The binder covers a largely helical surface of microsomal glutathione S-transferase 3 from Sordariomycetes, where a stretch of aliphatic side chains and tyrosines leads into a more charged region. The binder is a 94-residue minibinder that lays its first helix along this surface, with support from its second. All structures and outcomes here are computed predictions, and none has been checked by experiment.

Target sequence: MPGNIVTLNVPAEYGYVIMAASASFLLNTIHGVFTVQARKKSGLGYPVSYADKALADKDPNAYAFNCAQRAHANFTENHTSVLAALLISGLRTPVASASLGAVWVLSRAIYAKMYSSGGPKARVLGILGHYLTAYPLIVMAAYTGWAMTR

Starting binder: HHDFEGLSPEEFLRRFMRIMFIRMFRKLIAVTKEERTHSERMIAHNKEKRANAGDDEKKRAEADKNIKKYQDNLAFEKRLLVGFQAGLAAAEAA

This is the structural model for those sequences.
């Protein structure tokens, strides 16, 4: 009496989804390294999370620390939904999902690098890469769930 | 909620994509304005450092390098703003 059972077959190509997800875990660690380095250069001790505006307006190291903290926070804020959408959408379309996930990771890495050499171009590419991959992944994840109920 | 009530899947997707592009351009504009303000401040700050350097060639060279860097960034940010503002207007009109 198997009615209402849905079988999930995980194709071998889901390995690409896992690799993209794993890269995103490493990128989170890289953000942490960048914020520690930027904090050291700024001279700001723990538990200061952000340099105040007056200091950041005068001290480029304090400004860079604030940028690194904002980049890491923004990554973490979006990482949960993007990771979940990647893992879910990959159940139906593993190669397409992994490709979008890889582009997202690359765009966030470019965004994170802005504190070392990237400048405004890296920030723009990071924002574009995020919006052009994260929302497709979310829609694809929603469709995967809907298709399972058909 | 209200924007999507009673819509076909195709109409829902089109409206969702329109909202996404509006949000994207608004984010791009906001970040670029912040960068522009910072670039302007850093130019002024480094010009003050240059004026106060006296005959210290190392300090003058460092200030000149930073002025050039932030002037290049400022020019780029101004061009980006024109483009992103046009993109926002196009997305809002769609």
């Amino acid at each position: 009496m198997p009615g209402n059972i849905v079988t999930l077959n995980v194709p071998a190509e889901y390995g690409y989804v896992i690799m993209a997800a794993s890269a995103s875990f490493l990128l989170n660690t890289i953000h942490g390294v960048f914020t520690v380095q930027a904090r050291k250069k700024s001279g700001l001790g723990y538990p200061v999370s952000y340099a105040d505006k007056a200091l950041a307006d005068k001290d480029p190291n304090a400004y860079a620390f604030n940028c690194a903290q904002r980049a890491h926070a923004n990554f973490t804020e979006n990482h949960t939904s993007v990771l979940a959408a990647l893992l879910i959408s990959g159940l139906r379309t593993p190669v397409a999902s992994a490709s979008l996930g890889a582009v997202w990771v690359l765009s966030r890495a470019i965004y994170a690098k802005m504190y070392s050499s990237g400048g405004p171009k890296a920030r723009v590419l990071g924002i574009l890469g995020h919006y052009l991959t994260a929302y497709p992944l979310i829609v694809m994840a929603a469709y995967t769930g809907w298709a399972m109920t058909r | 909620h209200h924007d999507f009530e009673g819509l076909s899947p195709e109409e829902f997707l089109r409206r969702f994509m329109r909202i996404m592009f509006i949000r994207m351009f608004r984010k791009l504009i906001a970040v670029t304005k912040e960068e522009r303000t910072h670039s302007e401040r850093m130019i002024a700050h480094n010009k003050e450092k240059r004026a106060n350097a006296g005959d210290d060639e190392k300090k003058r060279a460092e200030a000149d390098k930073n002025i050039k860097k932030y002037q290049d960034n400022l020019a780029f940010e101004k061009r980006l703003l024109v483009g992103f503002q046009a993109g926002l207007a196009a997305a809002e009109a769609a």

Each trial changes the binder and is compared with the parent sequence, meaning the best design up to that point.

Problem 1. Does p.Phe16Val make for a better or a worse predicted binder?

Solution. Neither; it stays comparable, and the parent sequence is kept. In the binder's first helix, Phe16 rests against the target's Tyr135 and Val139, whereas valine only grazes Val139. The ring's extra contact seems to contribute little.

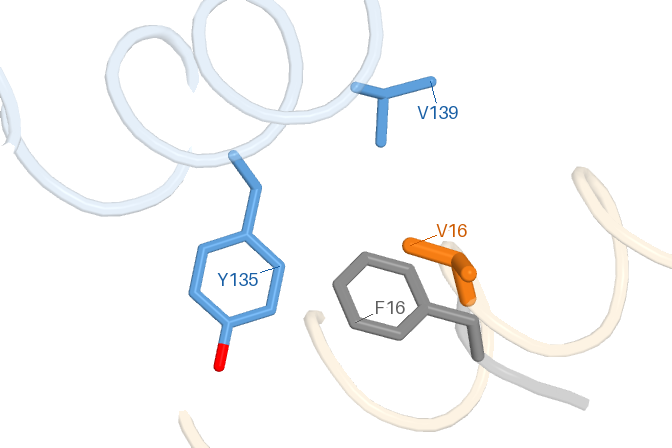
The p.Phe16Val change, with the old side chain in gray, the new one in orange, and target residues Tyr135 and Val139 in blue. Each close-up shows one of several predicted models, with close polar atoms joined by dashes; the text follows the consensus of the predictions, so the two can differ.

Problem 2. True or false: combining p.Met20Val, p.Arg23Leu and p.His38Leu is predicted to cost some binding.

Solution. True, predicted binding drops, and the set is discarded. Binder residue 20 keeps the target's Tyr135 but loses Tyr131, residue 23 remains marginal, and residue 38 lets go of the target's Tyr63. Binder Glu35 also stops packing against target Arg123. New contacts with target Leu132, Pro136 and Trp146 apparently do not compensate, though no single change can be blamed.

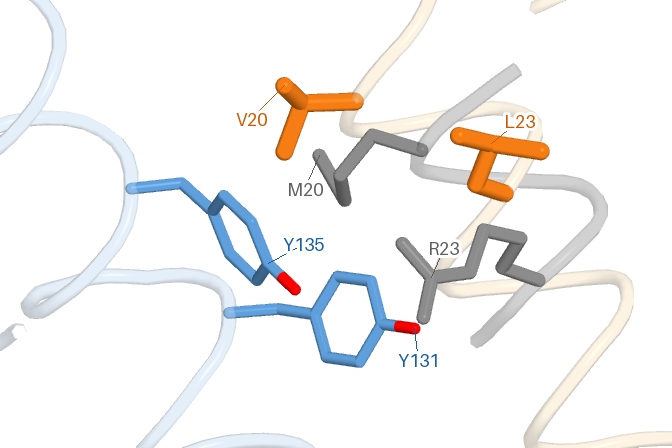
Changes p.Met20Val and p.Arg23Leu beside target Tyr131 and Tyr135.

Problem 3. Is the combination of p.Arg23Leu, p.Lys27Ile and p.Glu35Ala an upgrade?

Solution. No, it is a large predicted downgrade. In the parent sequence, Lys27 lies against target Ile127 and Glu35 forms a salt bridge with target Arg123. Alanine cannot pair with that charge, which may matter, but the variant cannot be placed reliably and the changes are not separated.

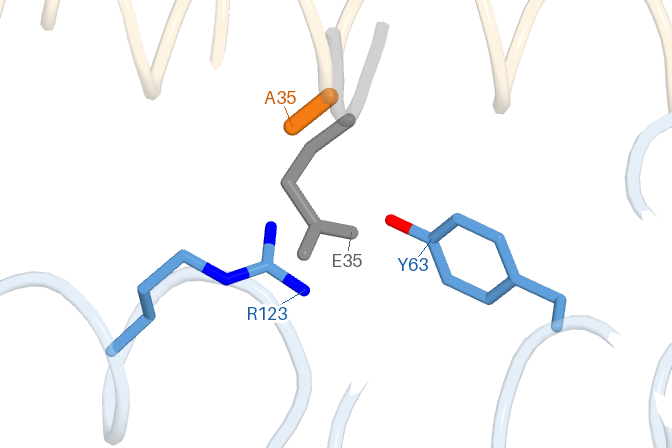
The p.Glu35Ala change with target Tyr63 and Arg123.

Problem 4. If p.Arg23Gln goes into the binder, is the modelled complex more or less stable?

Solution. About equally stable, so the change is not kept. Binder Arg23 only brushes the target's Tyr131 and Tyr135, while glutamine hydrogen bonds to Tyr135. The positive charge appears dispensable, and the new bond brings no clear advantage.

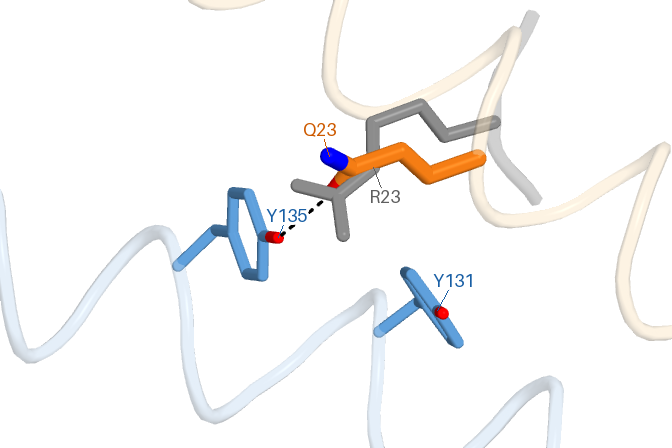
The p.Arg23Gln change near target Tyr131 and Tyr135.

Problem 5. Do p.Glu34Asp, p.His38Leu and p.Met42Phe together give a better or a worse binder?

Solution. A worse binder, by prediction. Along the first helix of the parent sequence, Glu34 pairs with target Arg70, His38 meets target Tyr63, and Met42 meets target Pro60. A shorter acid, a lost ring or added bulk could each disturb this fit, but the variant's placement is too uncertain to say which.

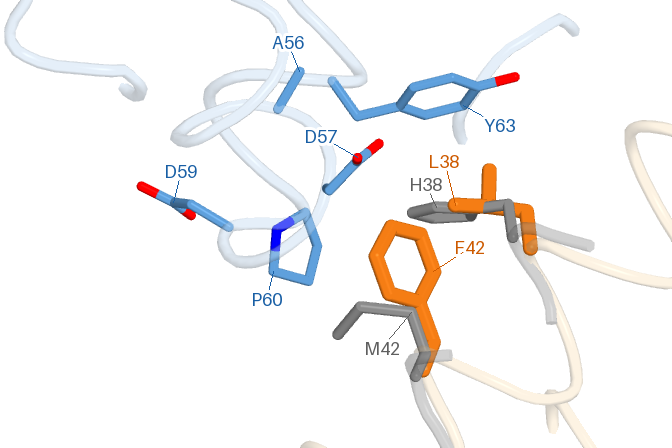
Changes p.Met42Phe and p.His38Leu with target residues including Asp57, Pro60 and Tyr63.

Problem 6. True or false: p.Arg23Asn, p.Met24Gln and p.Glu35Tyr together are expected to weaken binding.

Solution. True, and the predicted loss is large. Binder Met24 normally nestles against target Leu128 and Tyr131, a greasy site that probably suits glutamine poorly. Tyrosine at binder position 35 also removes the charge that pairs with target Arg123. Both explanations are inferences, since no dependable bound arrangement emerges.

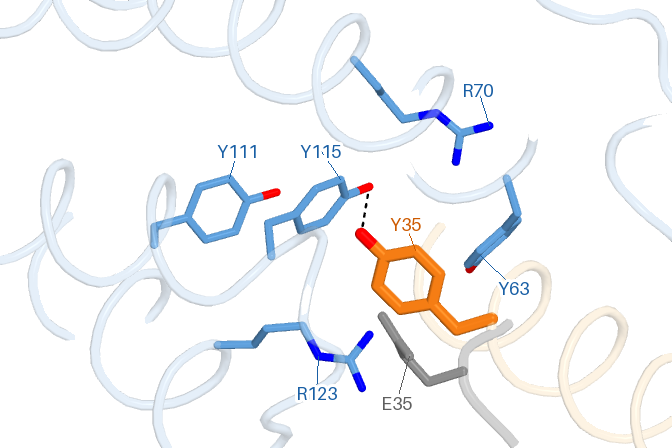
The p.Glu35Tyr change among target Tyr63, Arg70, Tyr111, Tyr115 and Arg123.

Problem 7. Is p.Met20Tyr an upgrade?

Solution. No, a predicted downgrade. Binder Met20 fits against the target's Tyr131 and Tyr135, and with tyrosine there the binder's position becomes uncertain. Flexible methionine may adapt to these rings in a way that a rigid, bulkier side chain cannot.

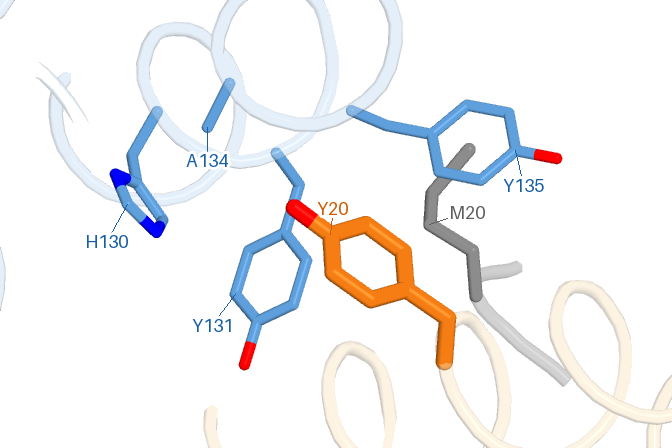
The p.Met20Tyr change with target His130, Tyr131, Ala134 and Tyr135.

Problem 8. With p.Asn73Ala in the binder, is the complex expected to be more or less stable?

Solution. Less stable. Asn73, in the binder's second helix, leans on target Pro120. Alanine may be too short to keep that contact, although the variant yields no trustworthy placement to confirm this.

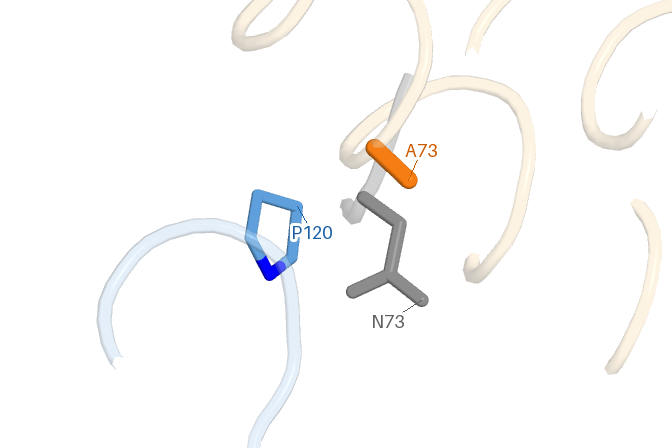
The p.Asn73Ala change beside target Pro120.

Problem 9. Do p.Met24Tyr, p.Glu35Ser and p.His45Tyr turn this into a better or a worse binder?

Solution. A far worse predicted binder. The set puts a bulky ring where binder Met24 meets target Leu128 and Tyr131, removes the acid facing target Arg123, and replaces a histidine that just reaches target Lys58. How the variant sits is unresolved. Like trials 3 and 6, it strips the charge from binder position 35, a suggestive pattern that falls short of proof.

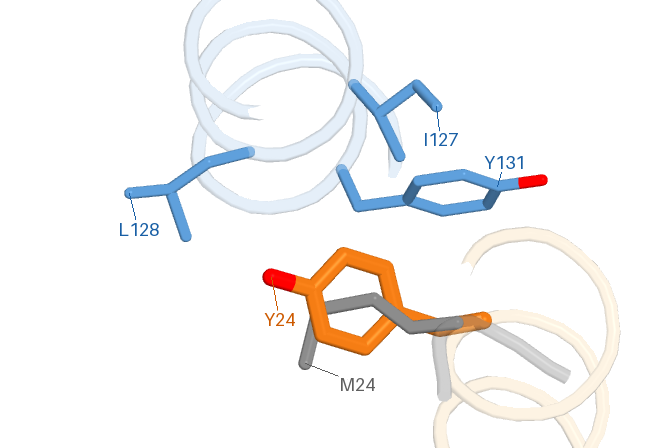
The p.Met24Tyr change with target Ile127, Leu128 and Tyr131.

Problem 10. True or false: p.Ala63Leu costs the binder some of its predicted binding.

Solution. False; predicted binding is retained, though without a gain the change is left behind. Binder position 63, in the second helix, makes no lasting contact with the target as either alanine or leucine, so the larger side chain presumably has nothing to grip.

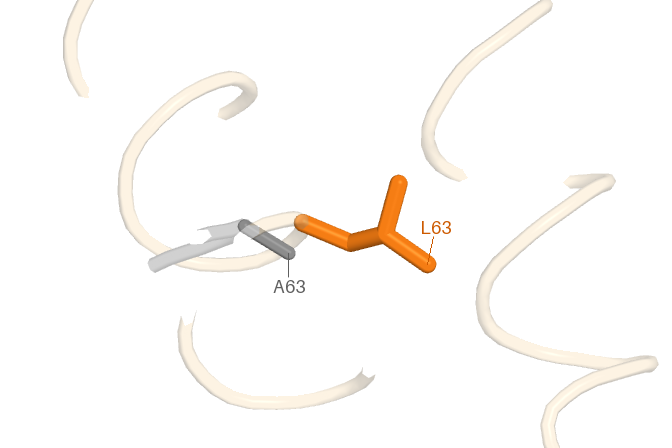
The p.Ala63Leu change, with no target residue near enough to draw.

Problem 11. Is the set p.Met24Arg, p.Glu34Asp and p.Leu80Tyr an upgrade?

Solution. No, it is a computed downgrade, and the starting design remains the parent sequence. Arginine brings a charge to the site beside target Leu128 and Tyr131, aspartate shortens the reach toward target Arg70, and tyrosine replaces a leucine that skims target Val124. Any of these might hurt, and the variant's own contacts cannot be read with confidence.

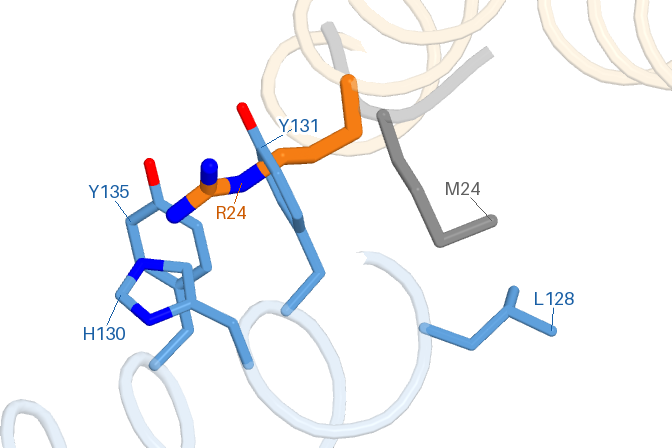
The p.Met24Arg change, overlaid on the pose of the parent sequence, with target Leu128, His130, Tyr131 and Tyr135.

Problem 12. If p.Phe76Glu goes into the binder, is the modelled complex more or less stable?

Solution. More stable, and this variant becomes the parent sequence. Both side chains reach from the binder's second helix to the target's Pro120 and Lys121, so the contacts alone do not explain the gain. An acid may suit the neighbourhood of a lysine better than a hydrophobic ring does, although no salt bridge is seen.

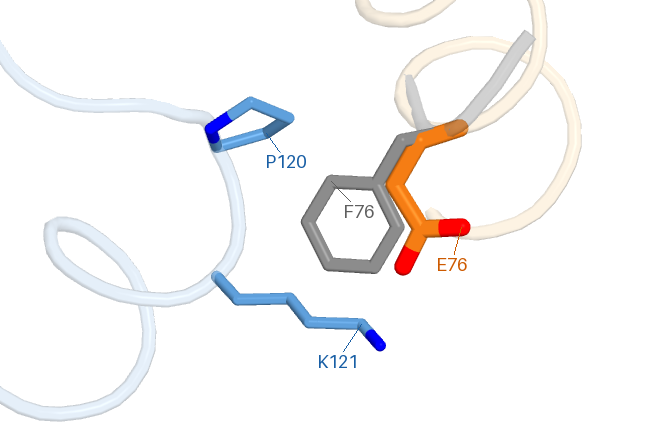
The p.Phe76Glu change beside target Pro120 and Lys121.

Problem 13. Would you expect p.Glu34Leu to give a better or a worse binder?

Solution. Neither; the prediction stays comparable, and the binder keeps Glu34. Leucine gives up the salt bridge to target Arg70 and makes only glancing contact with that residue and target Tyr63. The bridge seems to be worth little overall, perhaps because pairing charges means partly stripping them of water.

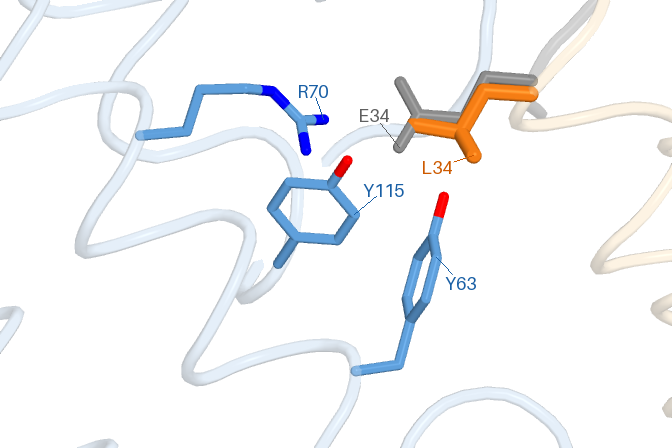
The p.Glu34Leu change with target Tyr63, Arg70 and Tyr115.

Problem 14. True or false: p.Arg41Leu is predicted to cost some binding.

Solution. False; it gains predicted binding and joins the parent sequence. Arg41, in the binder's first helix, forms a salt bridge with target Asp57 but also sits near the positive charge of target Lys53. Leucine still lies against Asp57 and carries no charge, so relief from repulsion may outweigh the lost bridge.

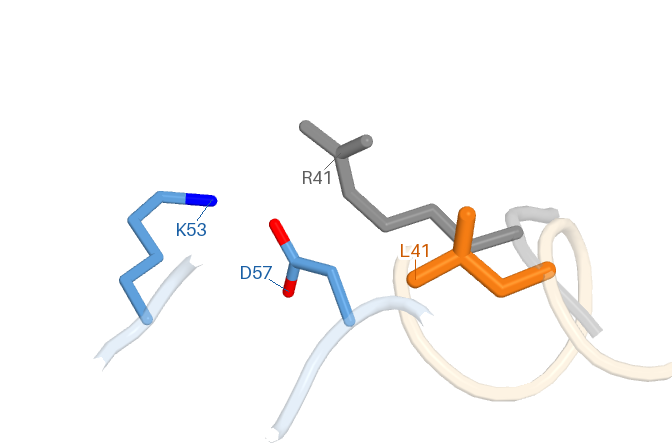
The p.Arg41Leu change near target Lys53 and Asp57.

Problem 15. Is p.Arg23Val an upgrade?

Solution. No, it is a predicted downgrade, and the binder keeps Arg23. Valine settles against target Tyr131, whereas arginine only brushes that residue and Tyr135, so the contacts do not account for the loss. Since glutamine is tolerated in trial 4, the site may prefer a long polar side chain, or the branched valine may fit the helix poorly.

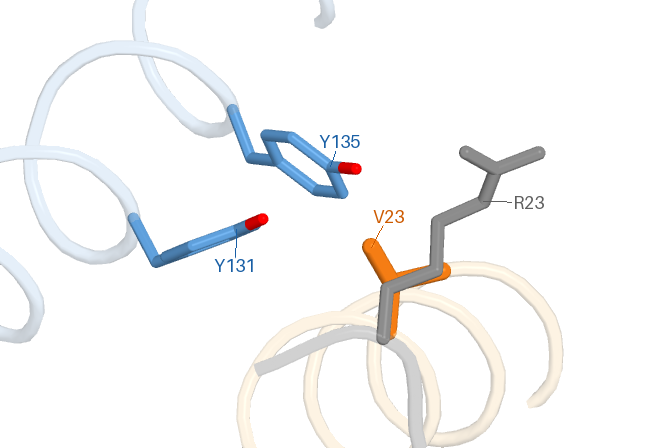
The p.Arg23Val change beside target Tyr131 and Tyr135.

Problem 16. With p.Val31Ala, p.Glu35Asp and p.His38Tyr together, is the modelled complex more or less stable?

Solution. More stable, and all three are carried forward. Binder residue 31 shifts its contact from target Ile127 to Arg123. At binder position 35, aspartate loses a hydrogen bond to target Tyr63 but keeps the Arg123 salt bridge and adds contact with target Met114. Binder Tyr38 spreads over the target's Pro60, Tyr63 and Ala64, where histidine meets only Tyr63.

Elsewhere, binder Lys27 gains packing and a hydrogen bond with target Tyr111, and binder Glu34 gains a backbone hydrogen bond with target Tyr63, while binder Leu41 leaves target Asp57. The smaller side chains may let the helix settle closer as the larger ring covers more surface, but the credit belongs to the set.

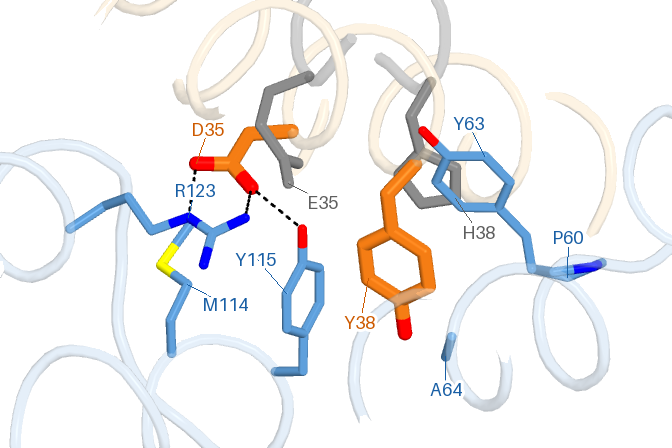
Changes p.Glu35Asp and p.His38Tyr with target Pro60, Tyr63, Ala64, Met114, Tyr115 and Arg123.

The best design overall carries p.Val31Ala, p.Glu35Asp, p.His38Tyr, p.Arg41Leu and p.Phe76Glu. It is predicted to be a far better binder than the starting design, and its interface is modelled with confidence.

Final binder: HHDFEGLSPEEFLRRFMRIMFIRMFRKLIAATKEDRTYSELMIAHNKEKRANAGDDEKKRAEADKNIKKYQDNLAEEKRLLVGFQAGLAAAEAA

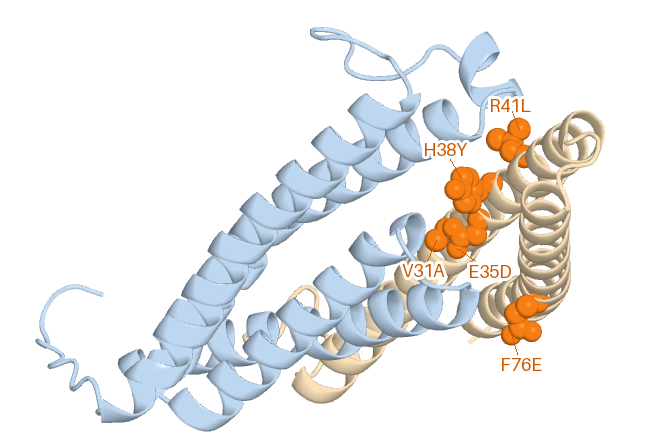
The whole final complex, with the target in pale blue, the binder in pale orange, and side chains that differ from the start as orange spheres.

The predictions favor a first helix that matches each region of the target in turn. Against the hydrophobic stretch from target Val124 to Val139, the binder offers Phe16, Met20, Met24 and Leu28. Position 16 tolerates valine, while flexible methionine looks preferable at 20 and, on the evidence of combined changes only, at 24. Neighbouring position 23 does best with arginine or glutamine.

In the middle of that helix, the predictions favor an acid at binder position 35 to pair with target Arg123, whereas the acid at 34 can give way to leucine. The best combination has Asp35 alongside a small Ala31 and an aromatic Tyr38. Farther on, uncharged Leu41 joins Tyr38 over the target's Pro60 and Tyr63. In the second helix, Asn73 and Glu76 are the favored partners for target Pro120.

The binder changes to avoid are tyrosine at 20, valine at 23 and alanine at 73, each unfavorable alone. Removing the acid at 35, replacing Met24, shortening Glu34 to aspartate and putting leucine at 38 are also suspect, though tested only in combinations. A salt bridge should be judged with its surroundings, since the predictions favor giving one up at binder position 41, where it comes with a positive charge close to target Lys53.